# Designing a minibinder for a mixed hydrophobic and charged surface

A surface that mixes exposed aromatic and aliphatic groups with acids and lysines poses a chemical problem: a binder must cover the greasy parts without stripping water from charges that it leaves unpaired. The site considered here, on a peptidyl-prolyl cis-trans isomerase from Gracilibacillus, was such a surface.

Target sequence: MIIQIKGNVKYPITLDPSVWIFDDRKVKLEEGFQDIPPSNHKEIETSIKLNKPSVNNSIKKYNKKELLENSYLMPIKEFIENAEMSENVLEVMLFTQDGSVTITKDQLLNSFLLFSIDGKQIKDQGPAYLYFGDGSNKDNPIKGVKEIKMI

Starting 93-residue minibinder: SSRLLELRNELEEIVRIYENDEKDIVKNYFEYFDRLILIFEELARLSNMSQSFSFLAEQRRKIKADPGVSPDDAAFMVKLGAEVGLETYSKIQ

Co-folded model of the target and the binder:
Amino acid sequence: MIIQIKGNVKYPITLDPSVWIFDDRKVKLEEGFQDIPPSNHKEIETSIKLNKPSVNNSIKKYNKKELLENSYLMPIKEFIENAEMSENVLEVMLFTQDGSVTITKDQLLNSFLLFSIDGKQIKDQGPAYLYFGDGSNKDNPIKGVKEIKMI
Amino acid sequence: SSRLLELRNELEEIVRIYENDEKDIVKNYFEYFDRLILIFEELARLSNMSQSFSFLAEQRRKIKADPGVSPDDAAFMVKLGAEVGLETYSKIQ
Repeated sequence: MIIQIKGNVKYPITLDPSVWIFDDRKVKLEEGFQDIPPSNHKEIETSIKLNKPSVNNSIKKYNKKELLENSYLMPIKEFIENAEMSENVLEVMLFTQDGSVTITKDQLLNSFLLFSIDGKQIKDQGPAYLYFGDGSNKDNPIKGVKEIKMI
Repeated sequence: SSRLLELRNELEEIVRIYENDEKDIVKNYFEYFDRLILIFEELARLSNMSQSFSFLAEQRRKIKADPGVSPDDAAFMVKLGAEVGLETYSKIQ
């Protein structure tokens, strides 16, 4: 299953979550939100912790035990930046199996896509679940995201 | 039965080998990565896709460069690669 990035962008992009298990940018679901208390100072720490790669992180991410015991998120920011959305985009529309949801550009840029649950691809309500970077929808993510349209 | 079906059957066999007894894959995981790379190249050619499947070659290179990767983990990566291949086959259908 695929996710389409389209709308008011220079370069529309098709995402394939099935290959993300081999992507070094993936983050464990538990770790993606452990350092996010309900506070207004998280953007600095989130940027440092999520964007601070180590030379050996890729090897830990490919350990069988780790992959089977964890669920994984993909940060969306780099994909959105590669699409080069217009400077006048303020909102984006997410299309799911149950309809559409409108979020802000900043909510999208700071979001993550859950693509693997306990070592398995998401089959029901796939291909991905969208989690806001502030953890505000941690208990109720936006499920079944298949298209992201810049307005 | 097309060549695409033979490739699917080969991918399914790799998954079955891993699930029944992964010893051969644990001993020979570089050979299995090479098989997967060839299967993905042929899937791309037969489907007229210009999609790059360099992630398997990249994974093989990373494993070769790091002696700390256990053979059991490398064999599991082979199984994951075969499962991605089955997903890719299903998209062509």

Binder helices 3 and 4 covered target Val19, Ile21, Phe22, Tyr62, Leu67 and Leu68, while polar binder groups met target Asp16, Asp24 and Lys64, among others. All structures and binding changes described here were computational predictions, not observations.

## Round 1: Phe33Leu/Asp66Glu

With Phe33Leu/Asp66Glu, computed binding went down sharply from the starting design. Neither binder Phe33 in helix 2 nor Asp66 in a loop had held a steady target contact, yet the variant could not be placed reliably. The contacts did not explain this result.

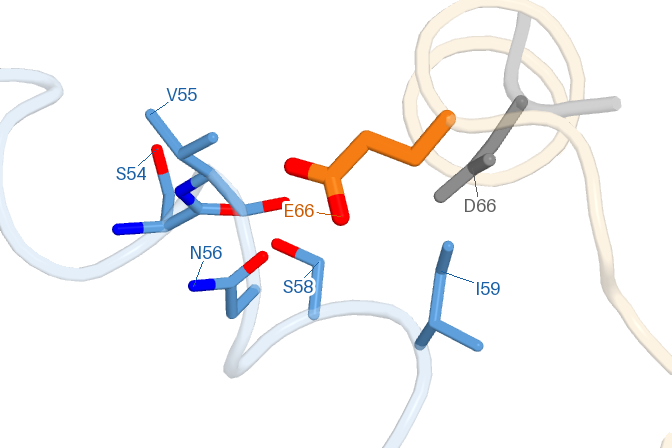
Asp66Glu is shown with target Ser54, Val55, Asn56, Ser58 and Ile59, with the old side chain gray, the new one orange and target residues blue. Throughout, dashed lines are the polar contacts of just the one model drawn; the text follows the consensus of the predictions, so the two can differ.

## Round 2: Gln59Lys

The predicted effect of Gln59Lys was negative. In binder helix 3, glutamine had rested against target Phe22 and Tyr62. Lysine kept both contacts, added hydrogen bonds to Tyr62 and the Phe22 backbone, and formed a salt bridge with target Asp24. Elsewhere, binder Val84 and Lys91 gained contacts, while Met77 lost target Leu67. The added interactions may not have repaid the cost of partly burying a charge.

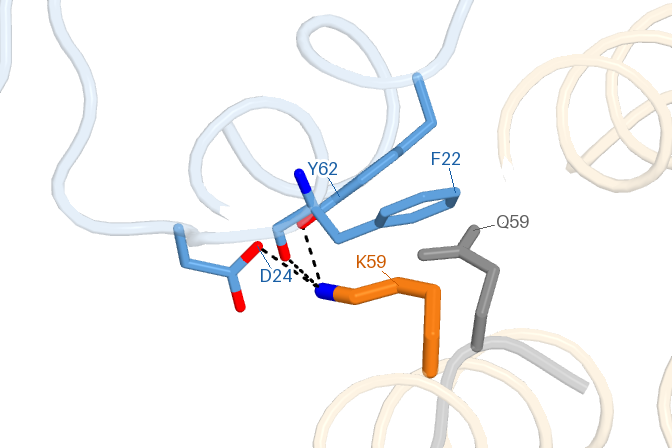
Gln59Lys is shown with target Phe22, Asp24 and Tyr62.

## Round 3: Gln59Asn/Phe76Gln

Gln59Asn/Phe76Gln was predicted to destabilize the complex greatly. Binder Phe76 in helix 4 had covered target Lys64, Leu67 and Leu68, a largely greasy patch ill suited to glutamine. Shortening binder Gln59 might also have loosened its aromatic contacts. No dependable binding geometry emerged, and the two effects could not be separated.

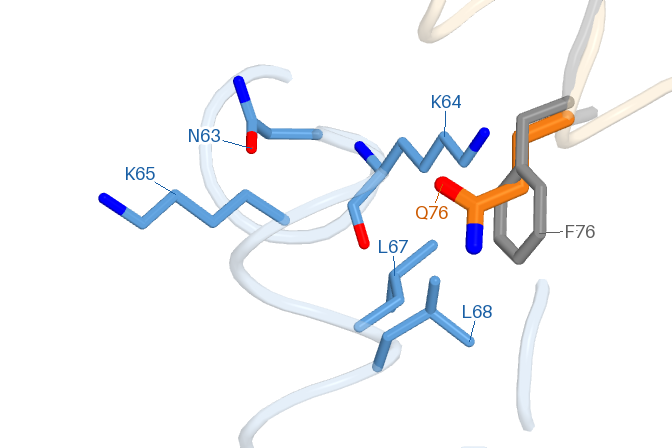
Phe76Gln, laid onto the earlier design's pose, is shown with target Asn63, Lys64, Lys65, Leu67 and Leu68.

## Round 4: Glu19Asp

Glu19Asp left computed binding essentially unchanged. Neither acid at this position in binder helix 1 made lasting contact with the target. The mutation was not kept.

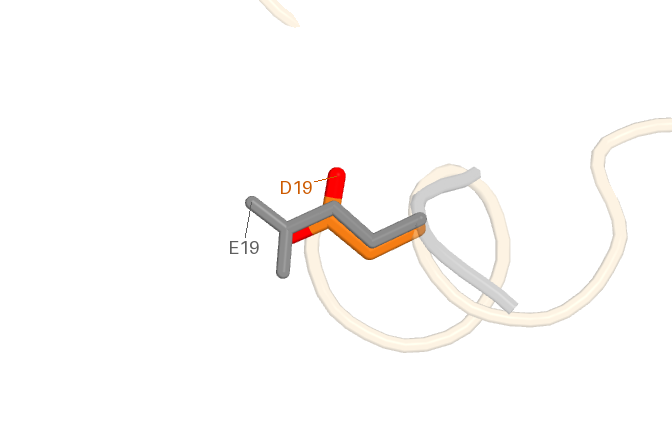
Glu19Asp is shown with no target residue near enough to draw.

## Round 5: Lys62His

The modelled interface deteriorated with Lys62His. Binder Lys62 in helix 3 had formed a salt bridge with target Asp24, whereas histidine lay against target Tyr62. A shorter, mostly neutral side chain apparently could not make up for the lost charge pair.

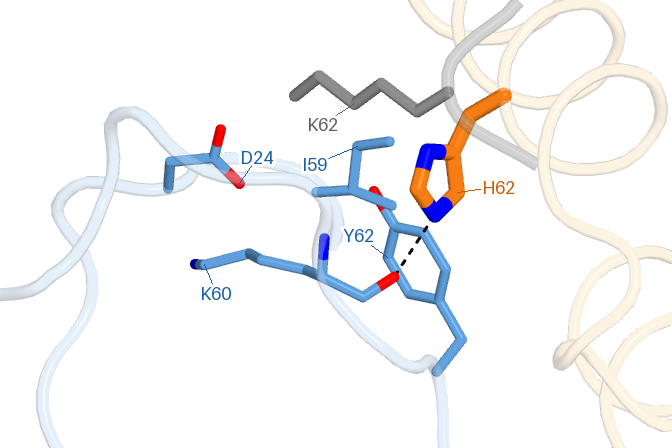
Lys62His is shown with target Asp24, Ile59, Lys60 and Tyr62.

## Round 6: Tyr18His/Phe76Met

Tyr18His/Phe76Met had a strongly negative predicted effect. Binder Tyr18 in helix 1 had hydrogen-bonded to target Lys64, which binder Phe76 also touched. Histidine offered less reach and methionine no flat ring, so either could have contributed, but the variant's placement was too uncertain to assign contacts.

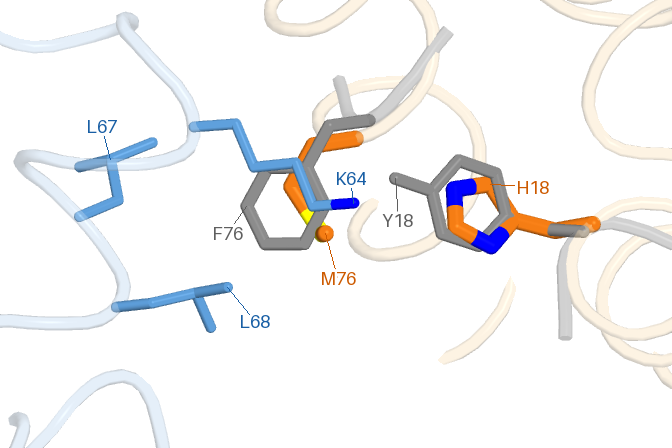
Tyr18His/Phe76Met, laid onto the earlier design's pose, is shown with target Lys64, Leu67 and Leu68.

## Round 7: Val84Ala

After Val84Ala, computed binding went down. Valine in binder helix 4 had grazed target Ser18, Val19 and Phe22; alanine brushed Ser18, Val19 and Gln121. Although binder Lys91 gained a hydrogen bond to the target Met1 backbone, the result suggested that even loose hydrophobic cover near Phe22 was useful.

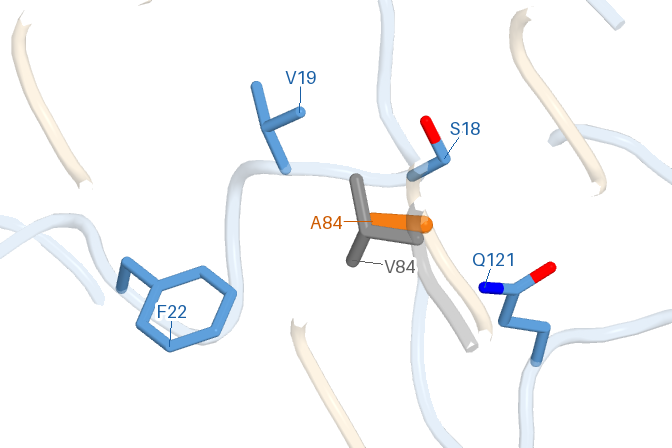
Val84Ala is shown with target Ser18, Val19, Phe22 and Gln121.

## Round 8: Tyr18Phe

Tyr18Phe was predicted to destabilize the complex. Removing the hydroxyl eliminated the hydrogen bond to target Lys64 and left only a glancing contact. A new hydrogen bond between binder Gln51 and target Asp16 apparently did not compensate.

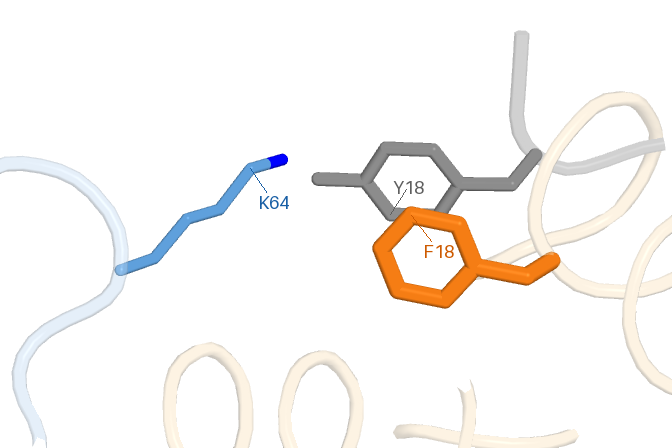
Tyr18Phe is shown with target Lys64.

## Round 9: Gln59Tyr/Asp73Pro

With Gln59Tyr/Asp73Pro, the modelled interface deteriorated severely, and no trustworthy arrangement remained. Binder Asp73 in helix 4 had touched target Asn63 and hydrogen-bonded to the Lys64 backbone, a bond that a proline side chain could not make. Tyrosine might also have crowded target Phe22 and Tyr62, so neither mutation could be singled out.

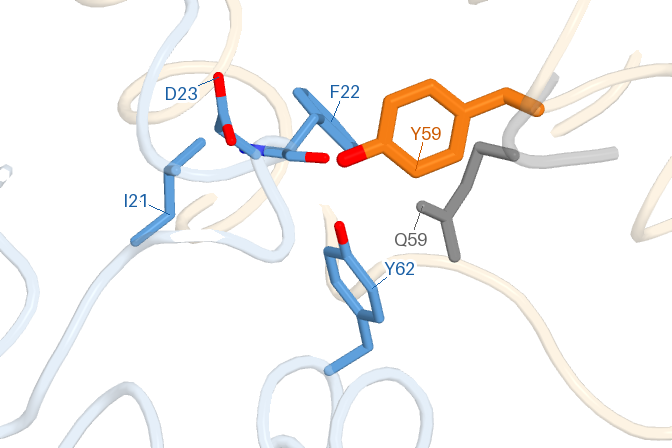
Gln59Tyr, laid onto the earlier design's pose, is shown with target Ile21, Phe22, Asp23 and Tyr62.

## Round 10: Asp73Gln

Asp73Gln sent computed binding down steeply. The binder's position became uncertain, so no replacement for the contacts with target Asn63 and Lys64 could be identified. Glutamine both removed the charge and lengthened the side chain, plausibly upsetting a closely spaced hydrogen bond to the backbone.

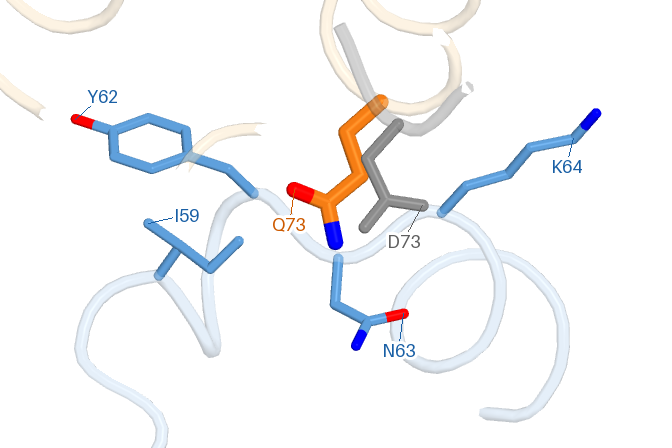
Asp73Gln is shown with target Ile59, Tyr62, Asn63 and Lys64.

## Round 11: Asp73Asn

For Asp73Asn, the predicted effect was negative. Asparagine preserved the contact with target Asn63 and the bond to the Lys64 backbone, although binder Met77 lost target Leu67. Together with the larger penalty for glutamine, this suggested that a short side chain maintained the geometry and a negative charge strengthened the interaction.

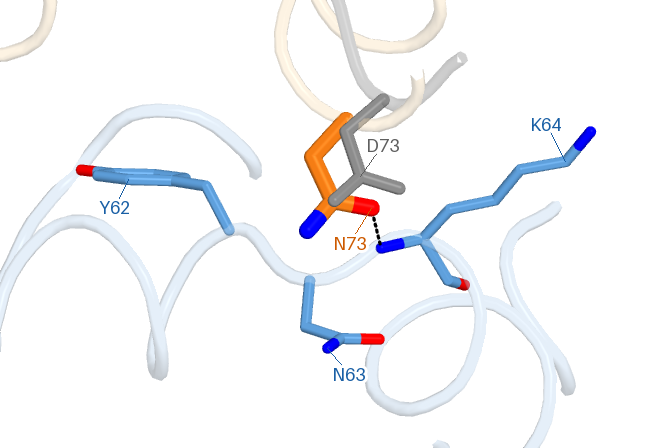
Asp73Asn is shown with target Tyr62, Asn63 and Lys64.

## Round 12: Gly81Met

The modelled interface deteriorated with Gly81Met. Glycine in binder helix 4 had only just reached target Phe22, and the variant had no reliable placement. There may have been too little room for a long side chain.

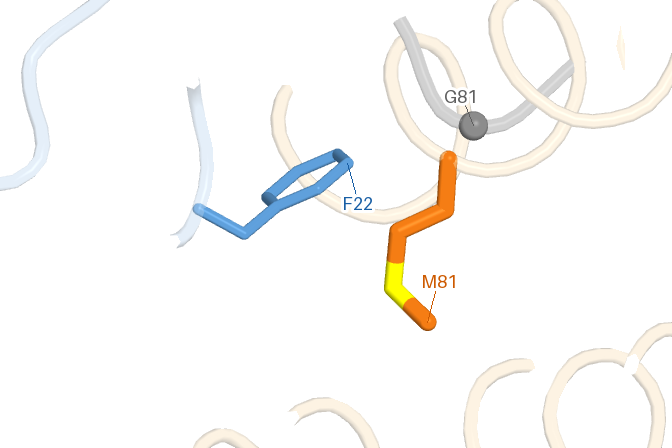
Gly81Met is shown with target Phe22.

## Round 13: Met77Asn/Lys91Ala

Met77Asn/Lys91Ala was predicted to stabilize the complex greatly, and this variant replaced the starting sequence as the best design so far. In binder helix 4, Met77 had lain against target Phe22, Tyr62 and Leu67; asparagine instead hydrogen-bonded to the Tyr62 backbone. Binder Lys91 gave up a salt bridge to target Asp16 and a hydrogen bond to Ser18, leaving alanine skimming target Ile2.

Elsewhere, binder Ile63, Asp66 and Val84 gained contacts with target Tyr62, Ser58 and Ser18, respectively. Satisfying a backbone polar group may have helped, as may removing a flexible lysine, but neither mutation was tested alone.

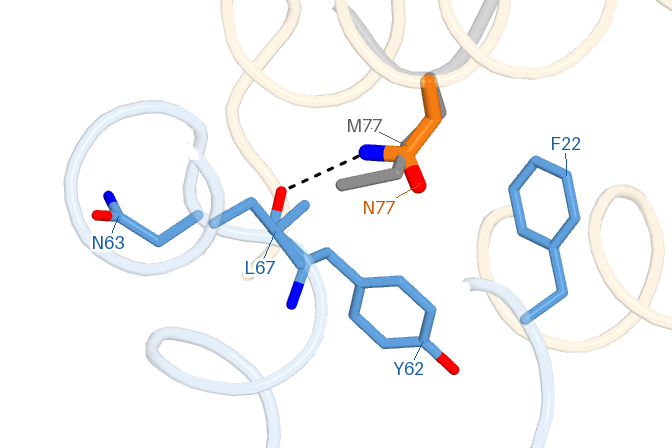
Met77Asn is shown with target Phe22, Tyr62, Asn63 and Leu67.

## Round 14: Gln59Lys

When Gln59Lys was added to the best design so far, computed binding went down. Lysine touched target Phe22 and Tyr62 as glutamine had, this time without a salt bridge, and binder Val84 gained contact with Phe22. Losses in both backgrounds suggested that this position tolerated positive charge poorly, whether paired or not.

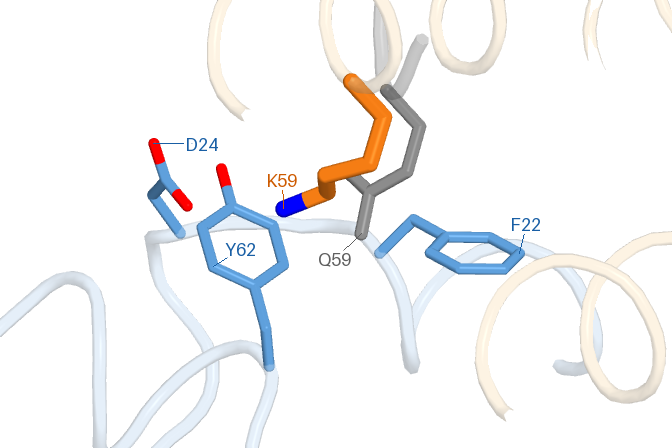
Gln59Lys is shown with target Phe22, Asp24 and Tyr62.

## Round 15: Arg60Met

With Arg60Met, the modelled interface improved greatly, and the mutation was kept. Arginine in binder helix 3 had made no steady target contact, whereas methionine settled against target Phe22. Binder Met49 and Ser52 also engaged target Asp16, the serine through a hydrogen bond, while binder Gln59 lost target Tyr62 and binder Asp66 lost target Ser58. A flexible, nonpolar side chain probably suited the aromatic ring, though the accompanying rearrangement may have contributed.

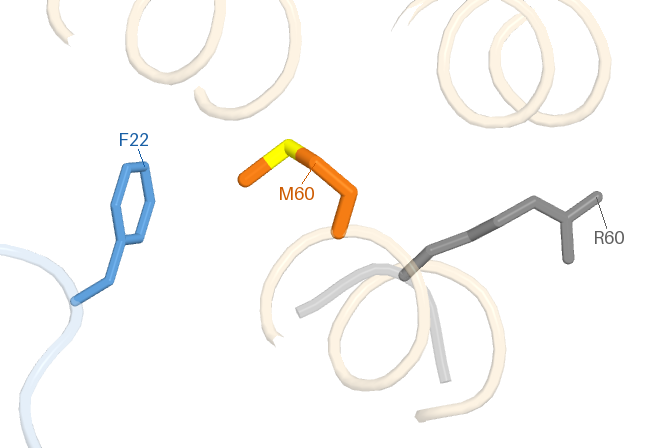
Arg60Met is shown with target Phe22.

## What the predictions favored

The best design overall carried Arg60Met/Met77Asn/Lys91Ala. Its interface was modelled with confidence, and its computed binding was far above that of the start.

Final sequence: SSRLLELRNELEEIVRIYENDEKDIVKNYFEYFDRLILIFEELARLSNMSQSFSFLAEQMRKIKADPGVSPDDAAFNVKLGAEVGLETYSAIQ

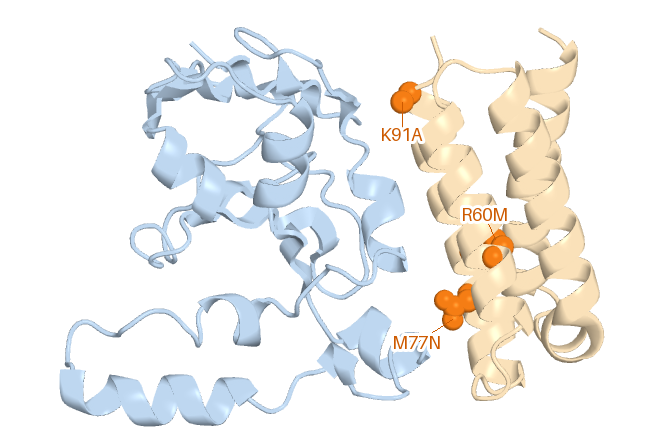
The whole final complex is shown with the target pale blue, the binder pale orange and side chains that differ from the start as orange spheres.

The predictions favored nonpolar cover around target Phe22, supplied by binder Phe55, Leu56, Met60, Ile63, Leu80 and Val84. Binder Phe76 covered target Leu67 and Leu68, although its importance was never isolated.

Around this core, they favored well-matched polar groups on the binder: the Tyr18 hydroxyl for target Lys64, a short acid at position 73 for that residue's backbone, and lysine at position 62 for target Asp24. Binder Asn77, bonded to the target Tyr62 backbone, was favored in combination with Ala91.

The binder changes to avoid, by these predictions, were lysine in place of neutral Gln59, bulk at Gly81, trimming Val84, removing the Tyr18 hydroxyl or the Lys62 salt bridge, and neutralizing Asp73, especially with a longer side chain.